Side-chain choices in a minibinder for a bacterial RNA polymerase sigma subunit

Target, RNA polymerase subunit sigma: MVALRRVDKKKFKELTYPHLEFLYNVALKYSGKRYDAEDLVQETMFTAYSKFQQLRDDKSCRAWLFTILRNHFLKERKQLLRRPYLDDGTSYLDYVKDEKSSGFVDRLVERDANKKLHQVLAKISEKFQSPLILYYMEEMTYQEIAEYLDIPIGTVMSRLARGKSYLKKGLLQSSSRKMSKGKIVQMIGLKM

Starting minibinder, 82 residues: MSEEARERLRELRRKERSISRRMDTAPPEQLLDELTEAMAAFLELKAEHGDIDTSVFIKLKKYLREAFIGWLEEQARKREGQ

Predicted structure:
Amino acid sequence: MVALRRVDKKKFKELTYPHLEFLYNVALKYSGKRYDAEDLVQETMFTAYSKFQQLRDDKSCRAWLFTILRNHFLKERKQLLRRPYLDDGTSYLDYVKDEKSSGFVDRLVERDANKKLHQVLAKISEKFQSPLILYYMEEMTYQEIAEYLDIPIGTVMSRLARGKSYLKKGLLQSSSRKMSKGKIVQMIGLKM
Amino acid sequence: MSEEARERLRELRRKERSISRRMDTAPPEQLLDELTEAMAAFLELKAEHGDIDTSVFIKLKKYLREAFIGWLEEQARKREGQ
């Protein structure tokens, strides 16, 4: 059982608030849905506040927050796979969602030009999702990704290669024959 | 549930009602700070006493999401003011 400690509120705000938009953008890429992304960031904030004393290096705050967000995502994904239906056949998760959001949130989603990419990405195993999001969408180096995910750089490279293949396959299958292979490559930022 | 736990829960409910009244008028960053603190206090109470009413948590969670969106909107306006 983790007991809450007195938190330096000023330091917490100064270190974490600059990264909240980054966390939201990553959460959108993980979830593919605005409501789920908002909830994921909210859960990340709660955990970060309660565990703030565990942050040992201020410079590592962004990576630390990402780790918390990723852990919450994995937990929610596991729960979704096991979630029972309500009496009327409705998923419990669908029933508790707030489907309305502000116009700003809609504009953030619009800046990511391809909602289909988000949907396919959201269906890929997390061990491939995370490197793909960090490399292509947040433009991190292999070394930074290795540090964020706490895996060897060679594992980053192999997961990116395999994740790219899964993403291409998913985009071709979901978009029908009307979308060319070249356009899919451009959308996910693959080397041309 | 102990009398101490009941008093702490009553204080959280008072904070929730105060926050609710100010959702439209208080700065989003101030609301975000207050809601994060209130949620942390609830989690501490829950960890210590286990079997407590969670209705206040559900309301605070909803408000926190709204304050977060308001804060994001404020950050976007600051960038667009360039």

The site lies on target helices, where nonpolar and aromatic residues (F12, Y17, L20, Y24, V41, M45, F46, Y49) mix with charged ones (K9, K13, E21, E38, D39). The binder meets it with helices 2 and 3. All structures and binding effects described here are computed, not measured. Each round mutates the current lead, meaning the best binder so far.

Round 1. A47 in helix 2 has no steady target contact, while I69 in helix 3 rests against target E38 and V105. What do A47L and I69Y do together? Result: Predicted binding is much weaker, and the starting design remains the lead. The variant cannot be placed reliably, so contacts do not reveal which larger side chain is responsible.

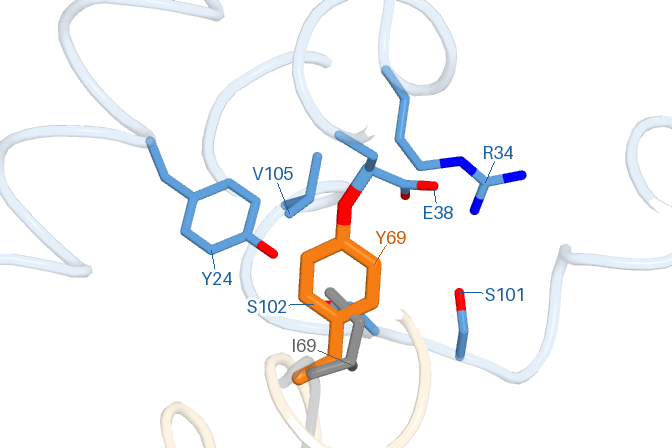
I69Y near target Y24, E38 and V105, with the old side chain gray, the new one orange and target residues blue. Here and below, any dashes link polar atoms that lie close in one sampled model; the text goes by what most predictions agree on, which may be fewer bonds.

Round 2. In helix 3, F68 lies against target L20, Y24 and V41, and L72 against E21 and Y24. How do F68I and L72F fare? Result: The calculation disfavors the pair. The binding geometry is uncertain, but a ring one turn farther along may be a poor substitute for one over that nonpolar patch.

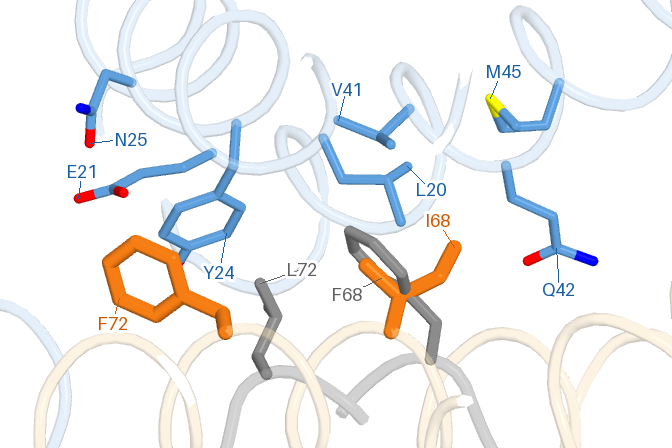
F68I and L72F beside target L20, E21, Y24 and V41.

Round 3. E29 in helix 2 forms a salt bridge with target K13. What follows from E29F? Result: The modelled interaction gets weaker, so E29 stays. No dependable pose emerges, though phenylalanine cannot form a salt bridge, which is a plausible cost.

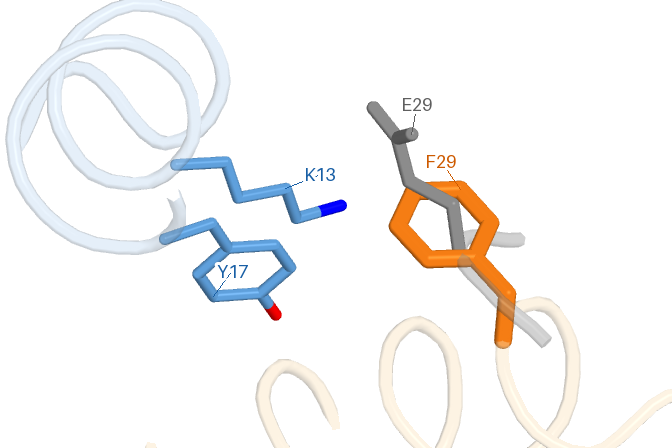
E29F with target K13 and Y17.

Round 4. L64 in helix 3 touches target Q42 and F46. How does L64F compare? Result: It is predicted to bind more tightly and becomes the current lead. F64 keeps both neighbors and reaches target M45, suggesting that the ring covers this surface more fully. Elsewhere, binder T36 meets target F12, binder R65 replaces K61 in pairing with target D39, and binder E73 leaves target F104.

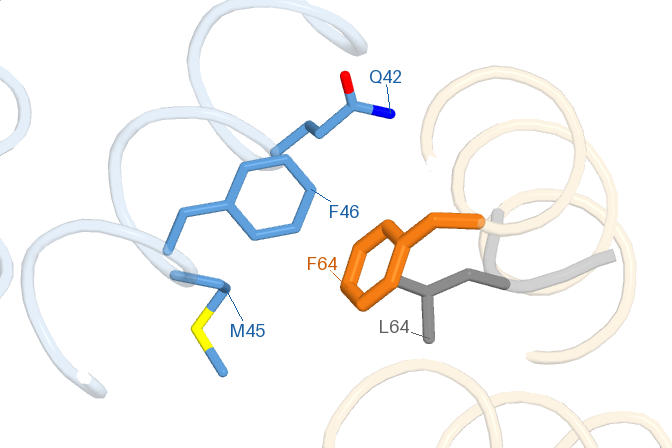
L64F among target Q42, M45 and F46.

Round 5. In helix 2, M39 rests on target F46, and E44 only grazes target R6. What is the effect of M39V with E44Q? Result: Predicted binding is stronger, and both mutations carry forward. V39 still meets F46, while Q44 lies against target L4 and hydrogen-bonds to its backbone. Binder D33 gains packing with target Y17, and binder F57 loses F46. Either the compact valine or the new hydrogen bond could explain the gain.

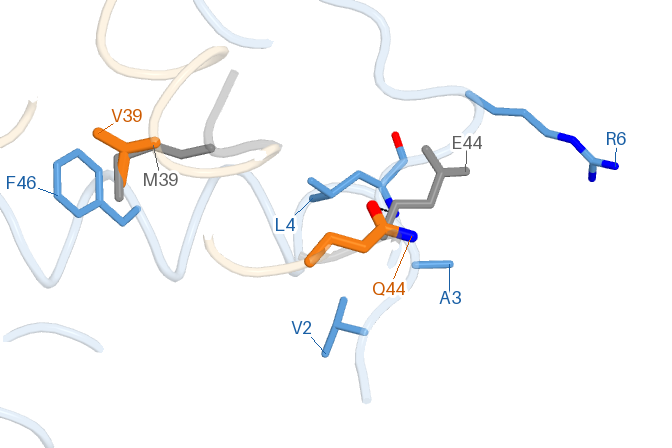
M39V and E44Q with target L4, R6 and F46.

Round 6. F64 sits against target Q42, M45 and F46, while Q75, later in helix 3, brushes target E21. What happens with F64V and Q75M? Result: The modelled interaction gets much weaker, and neither is kept. There is no trustworthy pose, but valine is probably too short to cover what the ring does.

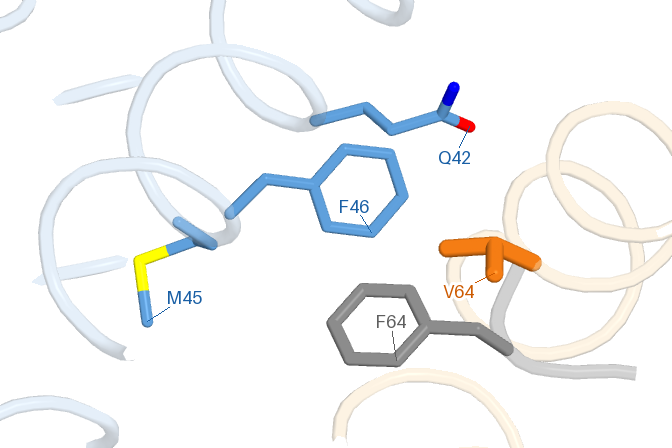
F64V beside target Q42, M45 and F46.

Round 7. Next to F64 and its largely nonpolar contacts, R65 lies along target Y35 and forms a salt bridge with E38. How do F64R and R65K perform? Result: They are strongly disfavored by the calculation. The complex is too uncertain to read. Lysine preserves the charge at 65, so a new charge beside target M45 and F46 is the likelier problem.

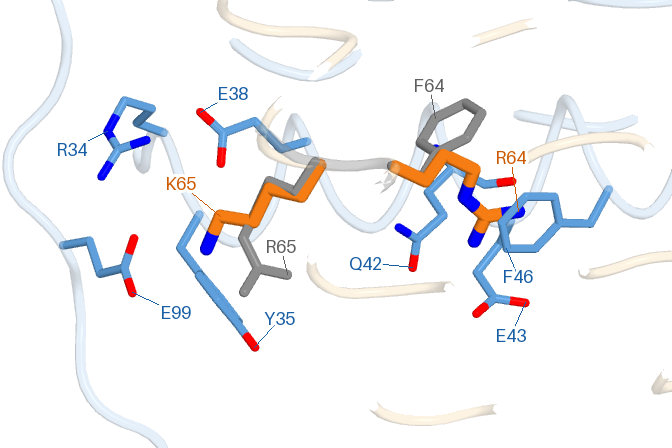
F64R and R65K laid onto the earlier design's pose, near target Y35, E38, Q42 and F46.

Round 8. In helix 2, L32 contacts target Y17, and Q44 hydrogen-bonds to the backbone of target L4. What comes of L32K and Q44R? Result: The variant is predicted to bind far more weakly and is set aside. Its placement is unresolved, although added positive charge may be unwelcome on a helix facing target K9 and K13.

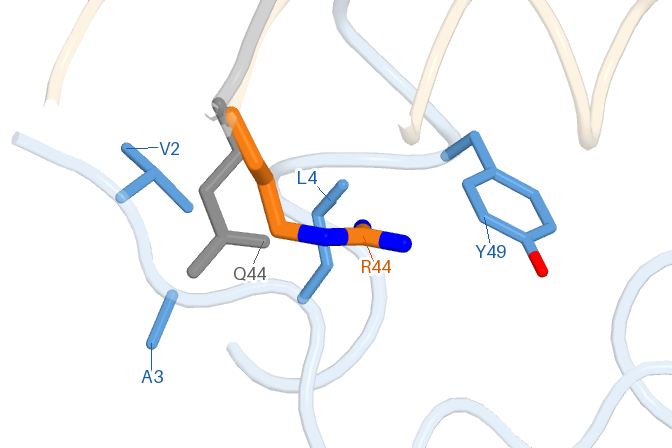
Q44R superimposed on the earlier design's pose, with target V2, A3, L4 and Y49.

Round 9. K61 in helix 3 touches target Q42, shares a backbone hydrogen bond with it, and forms a salt bridge with target E43. What does K61N do? Result: Predicted binding is weaker, so K61 stays. N61 retains both interactions with Q42 but lacks the salt bridge, suggesting that positive charge helps beside this acidic stretch.

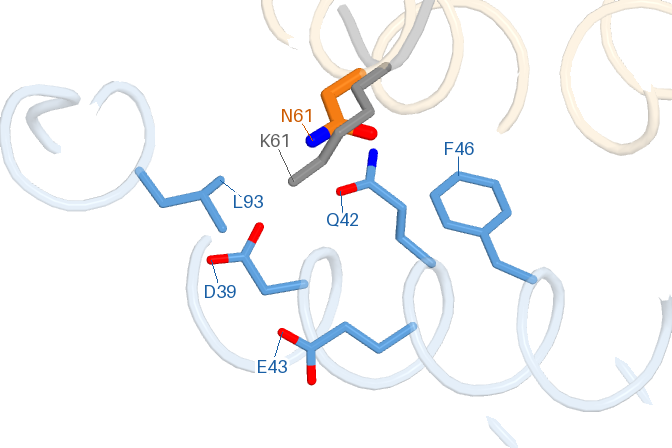
K61N with target D39, Q42 and E43.

Round 10. V39 contacts target F46, and E73 in helix 3 hydrogen-bonds to target S102. Where do V39L and E73Y leave the design? Result: The modelled interaction gets weaker, and the current lead stands. L39 still touches F46, but binder F64 no longer does, and Y73 has no steady partner. Crowding around F46, the lost hydrogen bond, or both may be responsible.

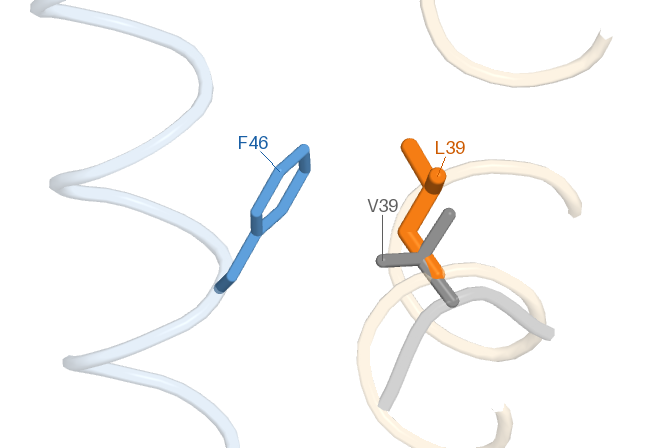
V39L next to target F46.

Round 11. E80, near the end of helix 3, makes no lasting target contact. What does the charge reversal E80R bring? Result: Predicted binding is about the same, and the mutation is not adopted. R80 also finds no steady partner, which probably explains why its charge matters little.

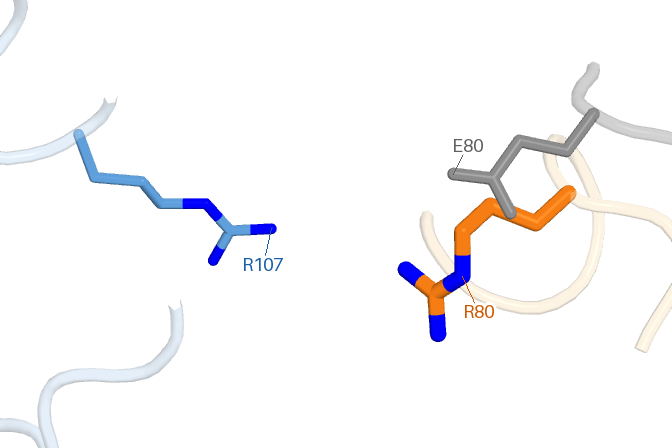
E80R with target R107.

Round 12. In helix 3, R65 contacts target Y35 and pairs with E38, while R79 forms a salt bridge with target E21. How do R65A and R79A fare? Result: The calculation strongly disfavors them. A65 only skims target E38 and Q42, and A79 has no steady contact. Losing the salt bridges and arginine packing likely outweighs a new contact between binder W71 and target Y17.

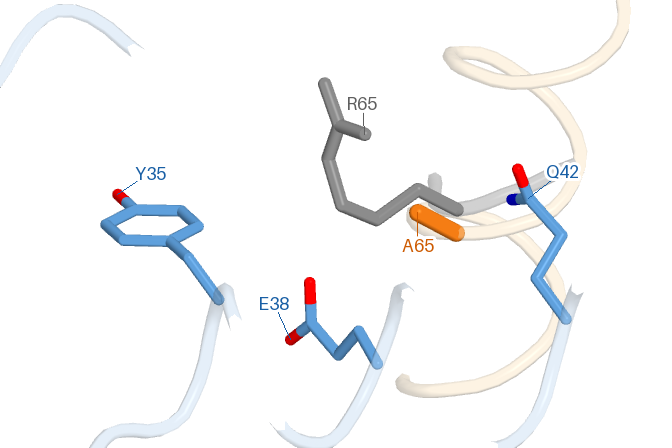
R65A among target Y35, E38 and Q42.

Round 13. A76 in helix 3 has no steady partner in the current lead, and R79 pairs with target E21. What if A76L accompanies R79A? Result: Predicted binding is much weaker, and neither carries forward. L76 hardly reaches E21, and the salt bridge is gone. R79A is common to this round and the previous one, which suggests that the arginine matters, though neither round isolates it.

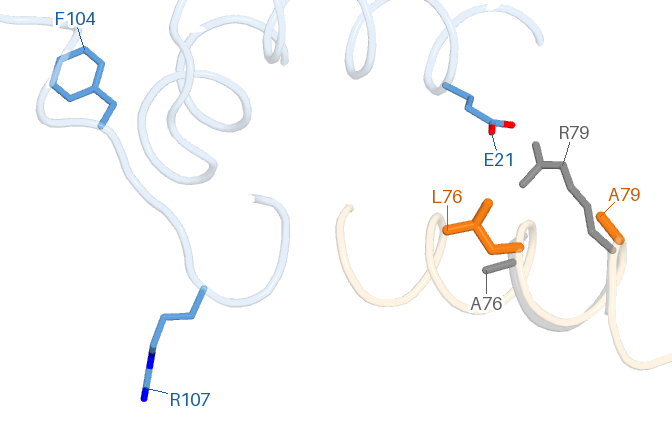
A76L and R79A with target E21, F104 and R107.

Round 14. F64 contacts target Q42, M45 and F46, whereas E80 has no regular partner. What is the outcome of F64Y with E80I? Result: The modelled interaction is essentially unchanged, so the current lead stays. Y64 keeps Q42 and F46 but not M45, and I80 just brushes target F104. Either aromatic ring appears acceptable at 64.

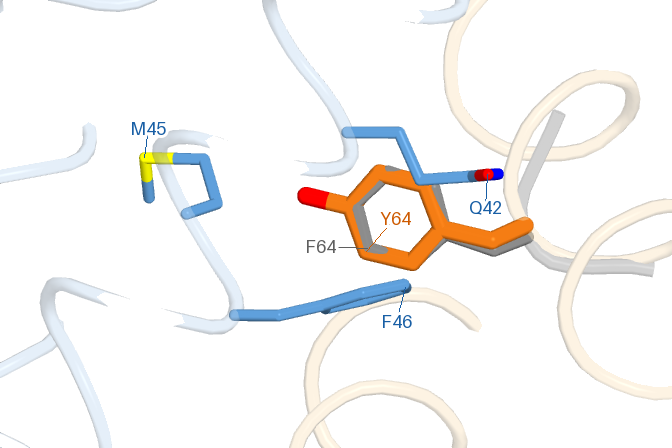
F64Y against target Q42, M45 and F46.

Round 15. In helix 2, T36 touches target Y49, and V39 touches target F46. How do T36I and V39G compare? Result: The pair is favored by the calculation and enters the current lead. I36 nestles among target F12, Y17, M45, F46 and Y49, while G39 scarcely meets F46. Binder A40, F57 and F64 gain contacts with target S50, F46 and V41, respectively. Binder D33 loses its packing with Y17, and K61 its backbone hydrogen bond with target Q42. Isoleucine probably suits this aromatic cluster better than polar threonine, and glycine may make room, but their contributions cannot be separated.

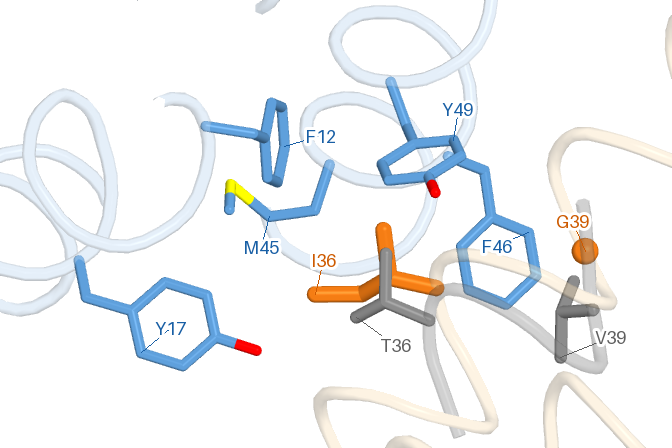
T36I and V39G amid target F12, Y17, M45, F46 and Y49.

Round 16. G39 in helix 2 and L60 in helix 3 both make only glancing contact with target F46. What do G39F and L60I produce? Result: The variant is predicted to bind much more weakly and is dropped. Both new side chains press against F46, binder L32 meets target Y17, and binder K61 pairs with target E43. However, binder I36 loses M45 and F46, and E37 loses its salt bridge with target K9. The bulky ring may be pushing I36 out of place.

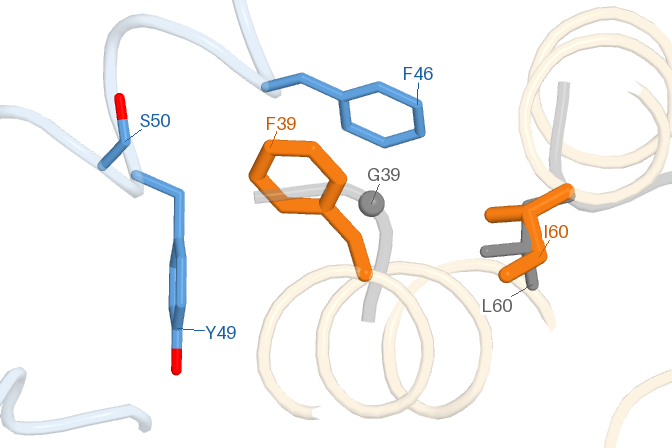
G39F and L60I near target F46, Y49 and S50.

The best design overall comes from round 15. It differs from the start by T36I, M39G, E44Q and L64F, and its predicted binding is much stronger, with a confidently modelled interface.

Final sequence: MSEEARERLRELRRKERSISRRMDTAPPEQLLDELIEAGAAFLQLKAEHGDIDTSVFIKLKKYFREAFIGWLEEQARKREGQ

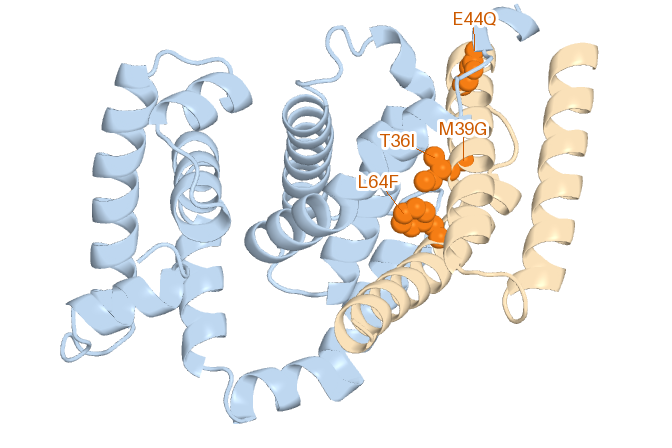
The whole final complex, with the target pale blue, the binder pale orange and side chains that differ from the start as orange spheres.

Against this target, the predictions favor a nonpolar center built from both helices: isoleucine at binder position 36 within the target's aromatic cluster, an aromatic ring at 64 against target M45 and F46, and F68, W71 and L72 over target L20 and Y24. They lean toward a small residue at 39, although that position always changes alongside another.

Around this center, they favor complementary charge. Acidic binder residues E29, D33 and E37 face target K13 and K9, while basic K61, R65 and R79 lie toward target E43, E38, D39 and E21. Position 80 appears tolerant. The changes to avoid, judging mostly from paired mutations, are bulk at 39, a short or charged residue at 64, shifting the ring from 68 to 72, positive charge at 32 and 44, and removing the charges at 29, 61, 65 and 79.